# Editing a minibinder against a ComF family protein

The target was a ComF family protein from Oceanobacillus.

Target sequence: MNACLYCYKQLEKTLTWSNWLTVEKIPVLCSFCAGKLEIISGERCERCSREWSGKICLDCQQWRELGDNIEKNYSIFRYNDSIREMISQWKFRGDYILREIFRKDLKNAFETQFAEKHSAIAIVPIPLSEKRMQERGFNQSLALAEMLDTPVKQALARRSGEKQAINDRKTRLKRDNPFYITEPLHQTALIVDDIYTTGTTVRQAAQQLKLHGCPAVYALTVARS

Starting binder: QKERKKIIILQMLPSLRAQKARNKARKAKKKKNGDDDDDDDDEDEDEEIDELIRYLEQMLAQL

All structures and binding outcomes described here were computed, not measured.

## Design 1: methionine 12 to glutamine, glutamate 48 to phenylalanine

Computationally, this binder bound less favorably than the starting design, the current lead. Binder Met12 had rested against target Gln62, while binder Glu48 had hydrogen-bonded to target Thr197, Thr198 and Thr201. Phenylalanine cannot make those bonds, a plausible cost, but the variant could not be placed reliably and neither edit was isolated.

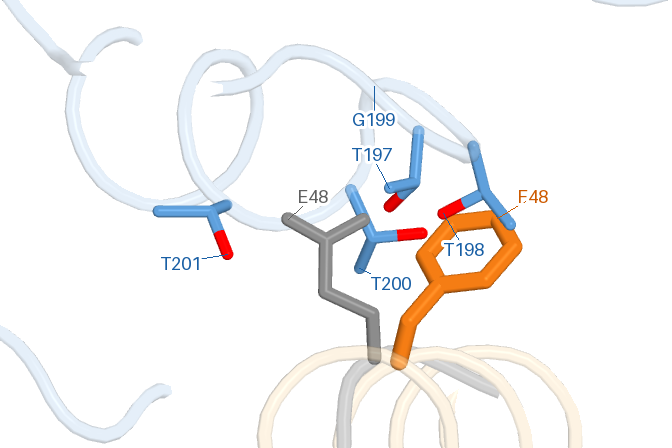
Glutamate 48 to phenylalanine, with the old side chain gray, the superimposed new one orange, and target Thr197 through Thr201 blue. Dashes in these pictures mark polar contacts in a single prediction; only those that persist from model to model count as bonds in the text.

## Design 2: lysine 5 to glutamate, isoleucine 9 to lysine, aspartate 38 to asparagine

This variant was predicted to perform worse than the current lead. Lys5 and Ile9, in the binder's first helix, had touched target Leu66; loop residue Asp38 had no steady partner. The new charged groups may have suited that leucine poorly, though no dependable binding arrangement emerged.

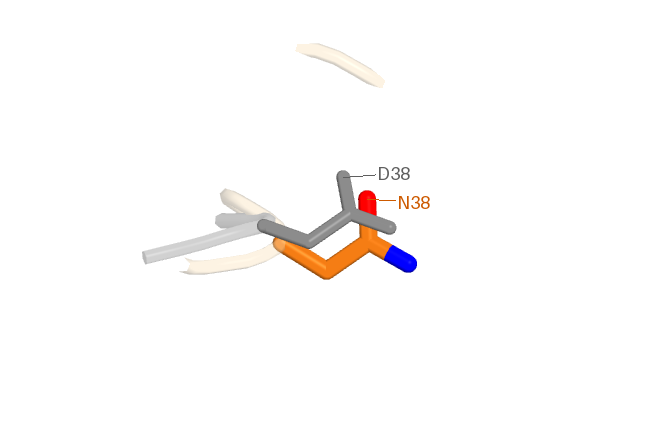
Aspartate 38 to asparagine, superimposed, with no target residue near enough to draw.

## Design 3: methionine 12 to glutamine

With this edit alone, binding would be expected to weaken. The binder's placement became uncertain, suggesting that methionine's nonpolar chain gave packing against target Gln62 that a polar amide could not replace.

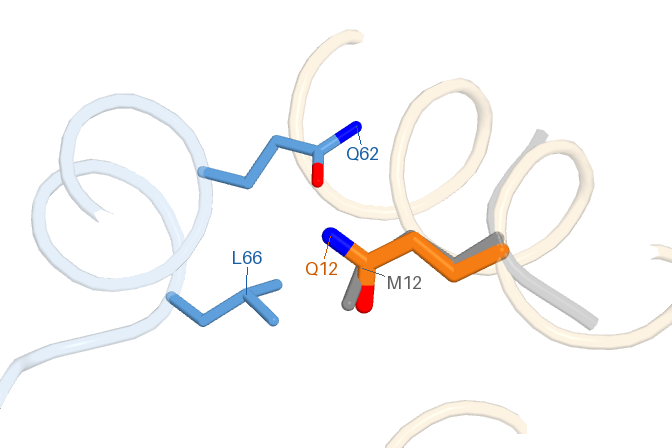
Methionine 12 to glutamine, superimposed beside target Gln62 and Leu66.

## Design 4: aspartate 40 to asparagine, arginine 54 to tyrosine, methionine 59 to valine

Computationally, this binder bound comparably to the current lead, which stayed. In its second helix, position 40 lost a salt bridge to target Arg132, position 59 lost contact with target Leu66, and the previously unengaged position 54 grazed target Arg172. The binder also shifted, giving up first-helix packing on target Leu66 while gaining packing on target Arg84 and Thr197, changes that may have offset one another.

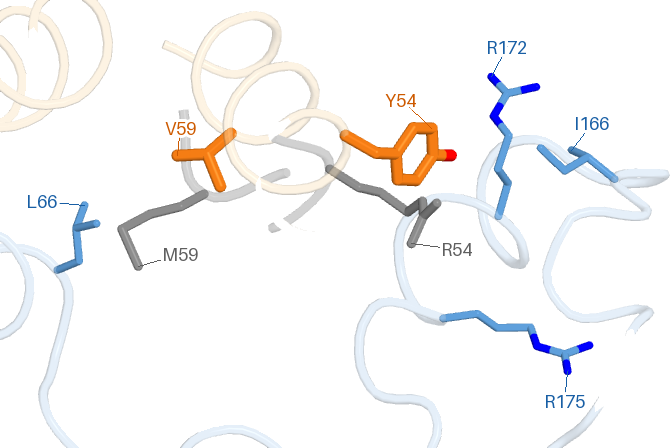
Arginine 54 to tyrosine and methionine 59 to valine, with target Leu66, Ile166, Arg172 and Arg175.

## Design 5: aspartate 40 to asparagine, glutamate 45 to methionine

Against the target, this variant was predicted to perform better, and it became the current lead. Binder position 40 traded its salt bridge with target Arg132 for a glancing contact with target Phe92. Binder Glu45 had lacked a steady partner, whereas Met45 settled against target Tyr79 and Thr197. Covering that aromatic ring with a flexible nonpolar chain plausibly helped, although Met45 was never tested alone.

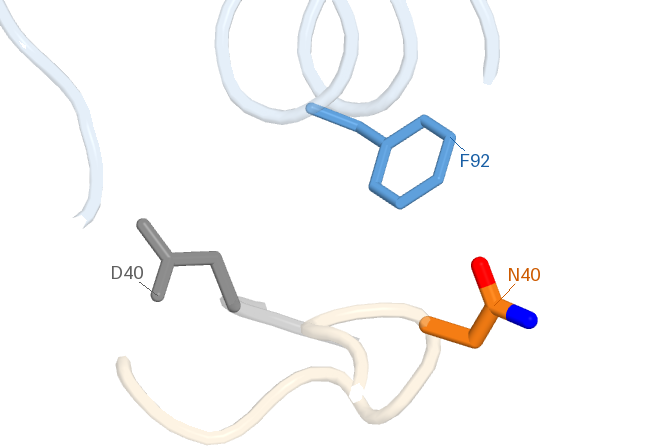
Aspartate 40 to asparagine, superimposed beside target Phe92.

## Design 6: arginine 4 to leucine, aspartate 44 to leucine

With these edits, binding would be expected to suffer severely. Binder Arg4 had formed a salt bridge with target Glu65, and binder Asp44 with target Lys91, Arg132 and Arg136. Uncharged leucine can replace neither pairing, which may explain why no convincing complex emerged.

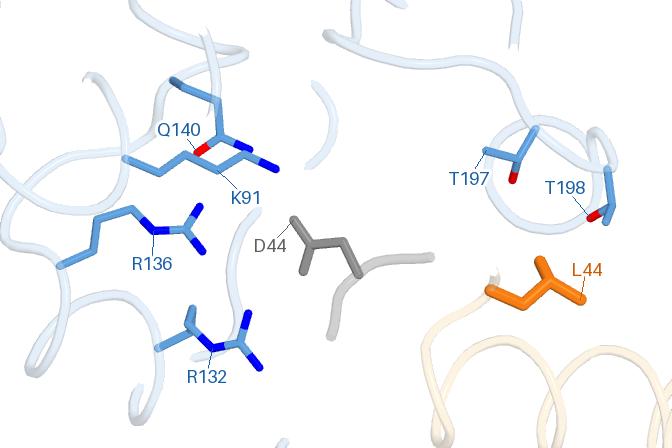
Aspartate 44 to leucine, superimposed among target residues including Lys91, Arg132 and Arg136.

## Design 7: isoleucine 8 to arginine, glutamate 43 to leucine, glutamine 58 to lysine

Computationally, this binder bound far less favorably than the current lead. Its Ile8 had nestled among target Gln62, Glu65 and Leu66, its Glu43 had paired with target Arg132, and its Gln58 had touched target Asp176. A long, charged arginine may have fitted poorly at position 8, but without a reliable placement the cause remained open.

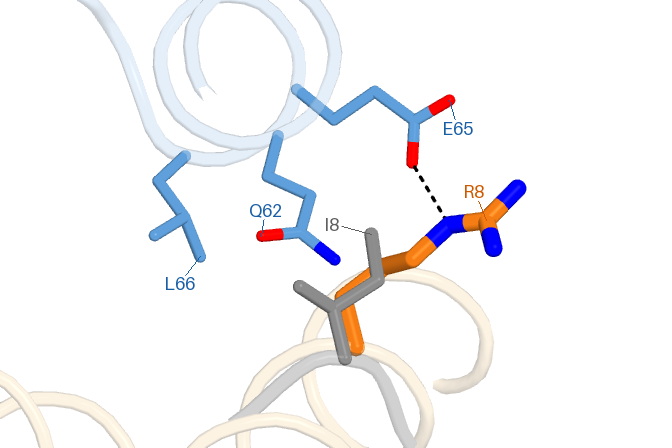
Isoleucine 8 to arginine, with target Gln62, Glu65 and Leu66.

## Design 8: isoleucine 9 to valine, leucine 52 to isoleucine

This variant was predicted to perform far worse than the current lead. Binder Ile9 had touched target Leu66, and binder Leu52 had fitted against target Trp63, Thr198 and Thr200; their replacements could not be confidently located. Both edits preserved nonpolar character, so shape probably mattered: valine is shorter, and isoleucine branches nearer the backbone than leucine.

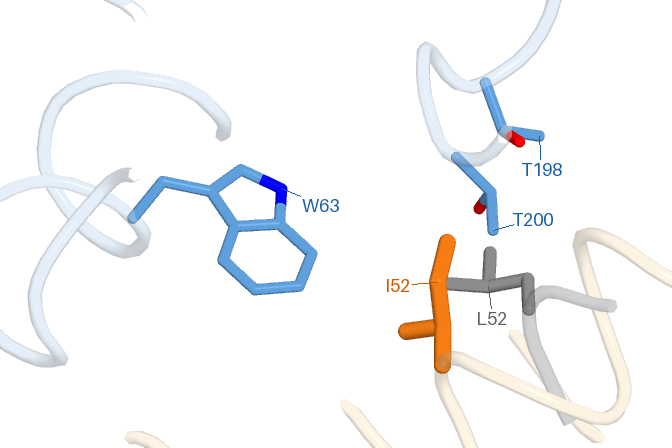
Leucine 52 to isoleucine, with target Trp63, Thr198 and Thr200.

## Design 9: aspartate 38 to histidine, aspartate 41 to leucine

With these edits, binding would be expected to improve, and both joined the current lead. Binder position 38 touched target Phe92 before and after. Binder Asp41 had no steady contact in the previous lead, but Leu41 reached target Tyr79, Arg84, Ser88, Lys91 and Ile195. Leucine probably suited this patch because even arginine and lysine offer nonpolar stems beneath their charged tips.

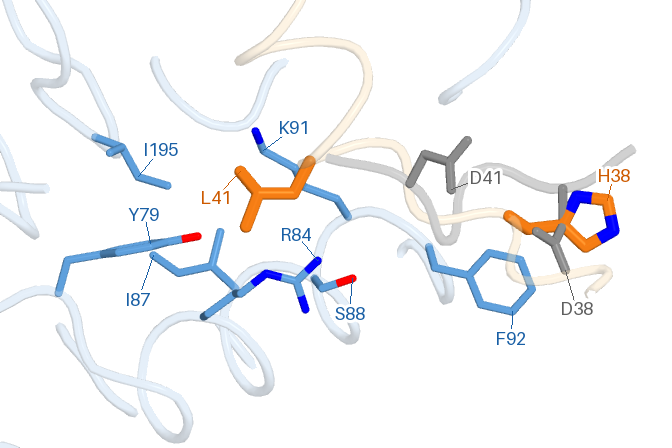
Aspartate 38 to histidine and aspartate 41 to leucine, superimposed near target Tyr79, Arg84, Lys91, Phe92 and Ile195.

## Design 10: aspartate 44 to glutamate

Computationally, this binder bound more favorably and became the current lead. Its Glu44 kept the salt bridges to target Lys91, Arg132 and Arg136 and added packing against target Phe92 and Arg132. Binder Asn40 and Leu41 also settled onto that phenylalanine, while binder Glu43 lost its bridge to target Arg132 but escaped a like charge, target Glu135. The extra methylene apparently improved the fit while preserving the charge.

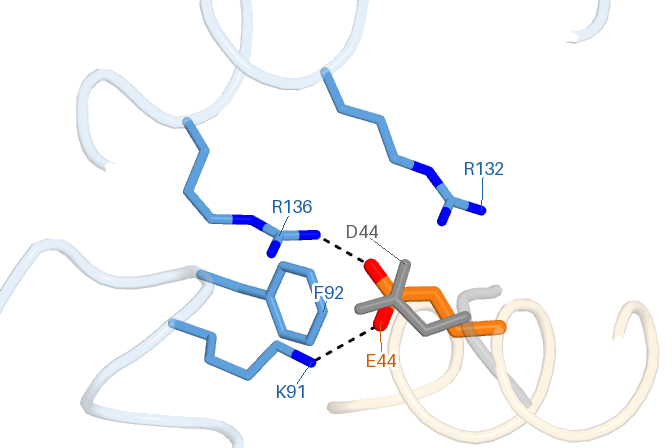
Aspartate 44 to glutamate, with target Lys91, Phe92, Arg132 and Arg136.

## Design 11: isoleucine 8 to valine, glutamine 19 to arginine, tyrosine 55 to leucine

Against the target, this variant was predicted to outperform the current lead, and replaced it. Binder Val8 kept isoleucine's contacts with target Gln62, Glu65 and Leu66. Previously unengaged, binder position 19 now hydrogen-bonded to target Ser225, and position 55 moved from target Trp63 to Asp176 and Gln204. Any of the edits could have contributed.

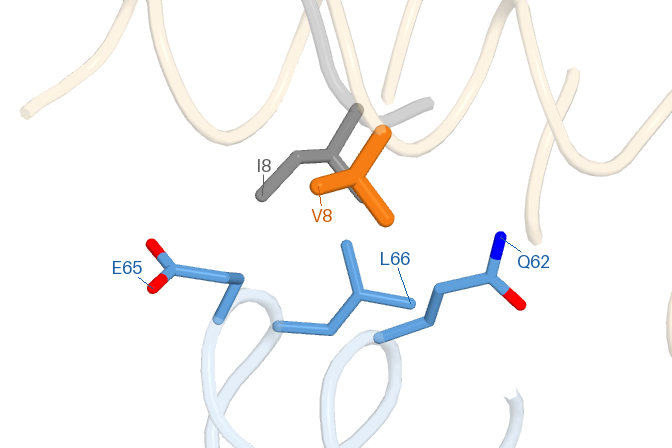
Isoleucine 8 to valine, with target Gln62, Glu65 and Leu66.

## Design 12: isoleucine 9 to arginine, methionine 45 to phenylalanine

With these edits, binding would be expected to fall far below the current lead's. Binder Phe45 retained methionine's partners, target Tyr79, Ile195 and Thr197. However, binder positions 5, 8 and 9 all lost contact with target Leu66. This suggested that arginine disrupted the first helix's packing, though the rigid phenylalanine could also have hurt.

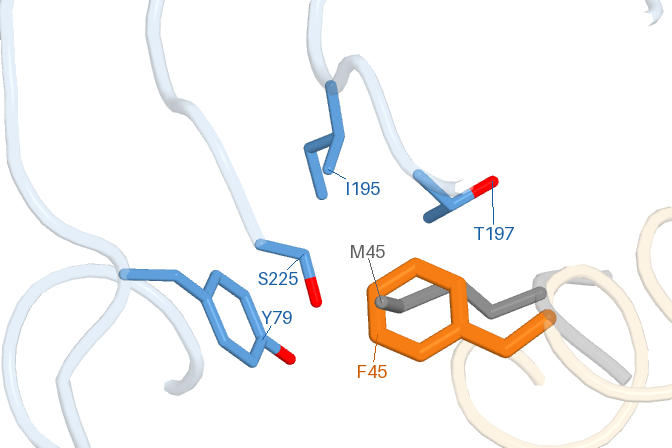
Methionine 45 to phenylalanine, with target Tyr79, Ile195, Thr197 and Ser225.

## Design 13: serine 15 to arginine, lysine 30 to phenylalanine

Computationally, this binder bound comparably to the current lead, so neither edit was kept. Unlike the unengaged serine, binder Arg15 touched target Leu58, formed a salt bridge with Asp59 and hydrogen-bonded to Gln62. Binder Phe30 replaced a like-charge encounter with target Arg84 by packing against it. The added contacts did not explain the unchanged outcome.

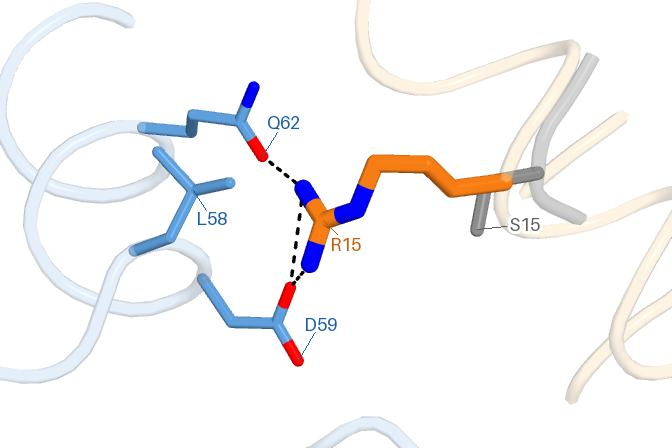
Serine 15 to arginine, with target Leu58, Asp59 and Gln62.

## Design 14: glutamate 51 to aspartate, leucine 52 to tryptophan

This variant was predicted to perform far worse than the current lead. Shortening binder position 51 removed its hydrogen bond to target Gln204. Binder Trp52 still touched target Trp63 and Thr198, but binder Glu48 exchanged a bond to target Thr198's backbone for one to Thr197. Lost reach, added bulk or both may have disturbed the fit.

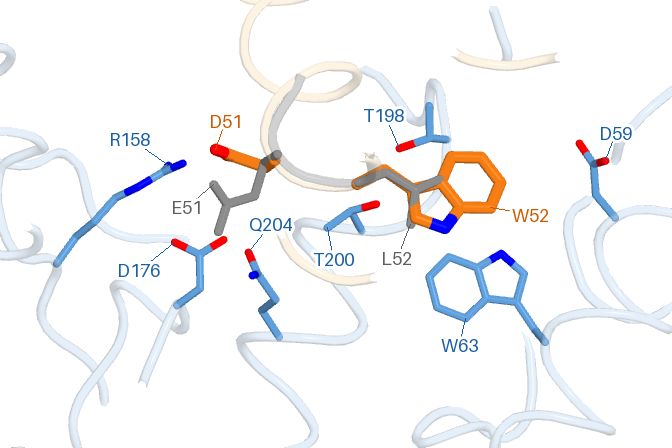
Glutamate 51 to aspartate and leucine 52 to tryptophan, near target Trp63, Thr198, Thr200 and Gln204.

## Design 15: histidine 38 to aspartate

With this reversal, binding would be expected to stay about the same, and the current lead stood. Binder His38 by then had no steady partner, whereas Asp38 formed a salt bridge with target Arg93. This tolerance suggested that Leu41 had supplied most of design 9's gain.

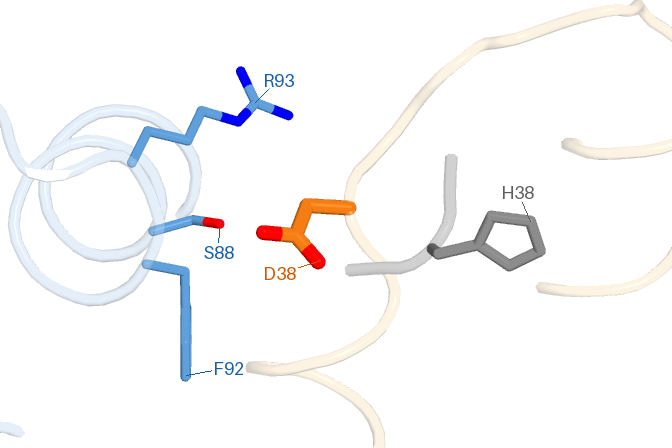
Histidine 38 to aspartate, with target Ser88, Phe92 and Arg93.

## What this target wants from a binder

Design 11 was best overall, with a confidently modelled interface and far better predicted binding than the start. It combined the edits of designs 5, 9, 10 and 11.

Final binder: QKERKKIVILQMLPSLRARKARNKARKAKKKKNGDDDHDNLDEEMDEEIDELIRLLEQMLAQL

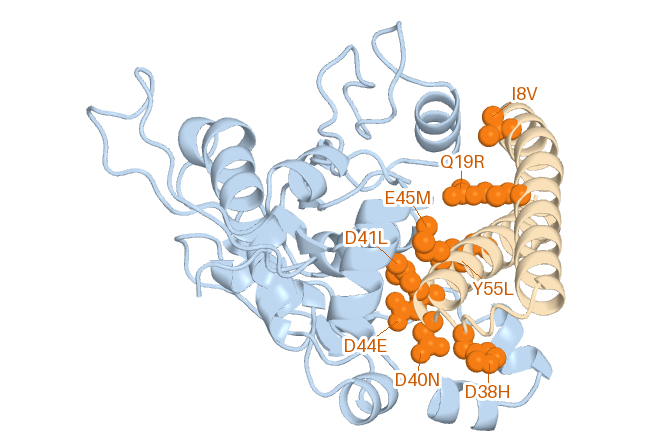
The final complex, with the target pale blue, the binder pale orange and changed side chains as orange spheres.

In the binder's second helix, the predictions favor glutamate at 44, facing target Lys91, Arg132 and Arg136, and at 48, bonding to target Thr198 through Thr201. Around these they favor nonpolar packing: leucine at 41 near target Phe92 and Ile195, methionine at 45 against target Tyr79, and leucine at 52 against target Trp63. In the first helix, they favor Val8, Ile9 and Met12 covering the patch around target Gln62 and Leu66.

The predictions argue against glutamine at binder position 12 and, less certainly because edits came together, against positive charges at 8 or 9, removing the acids at 44 or 48, and reshaping Leu52. Extra contacts at binder positions 15, 30 and 38 brought no clear predicted benefit.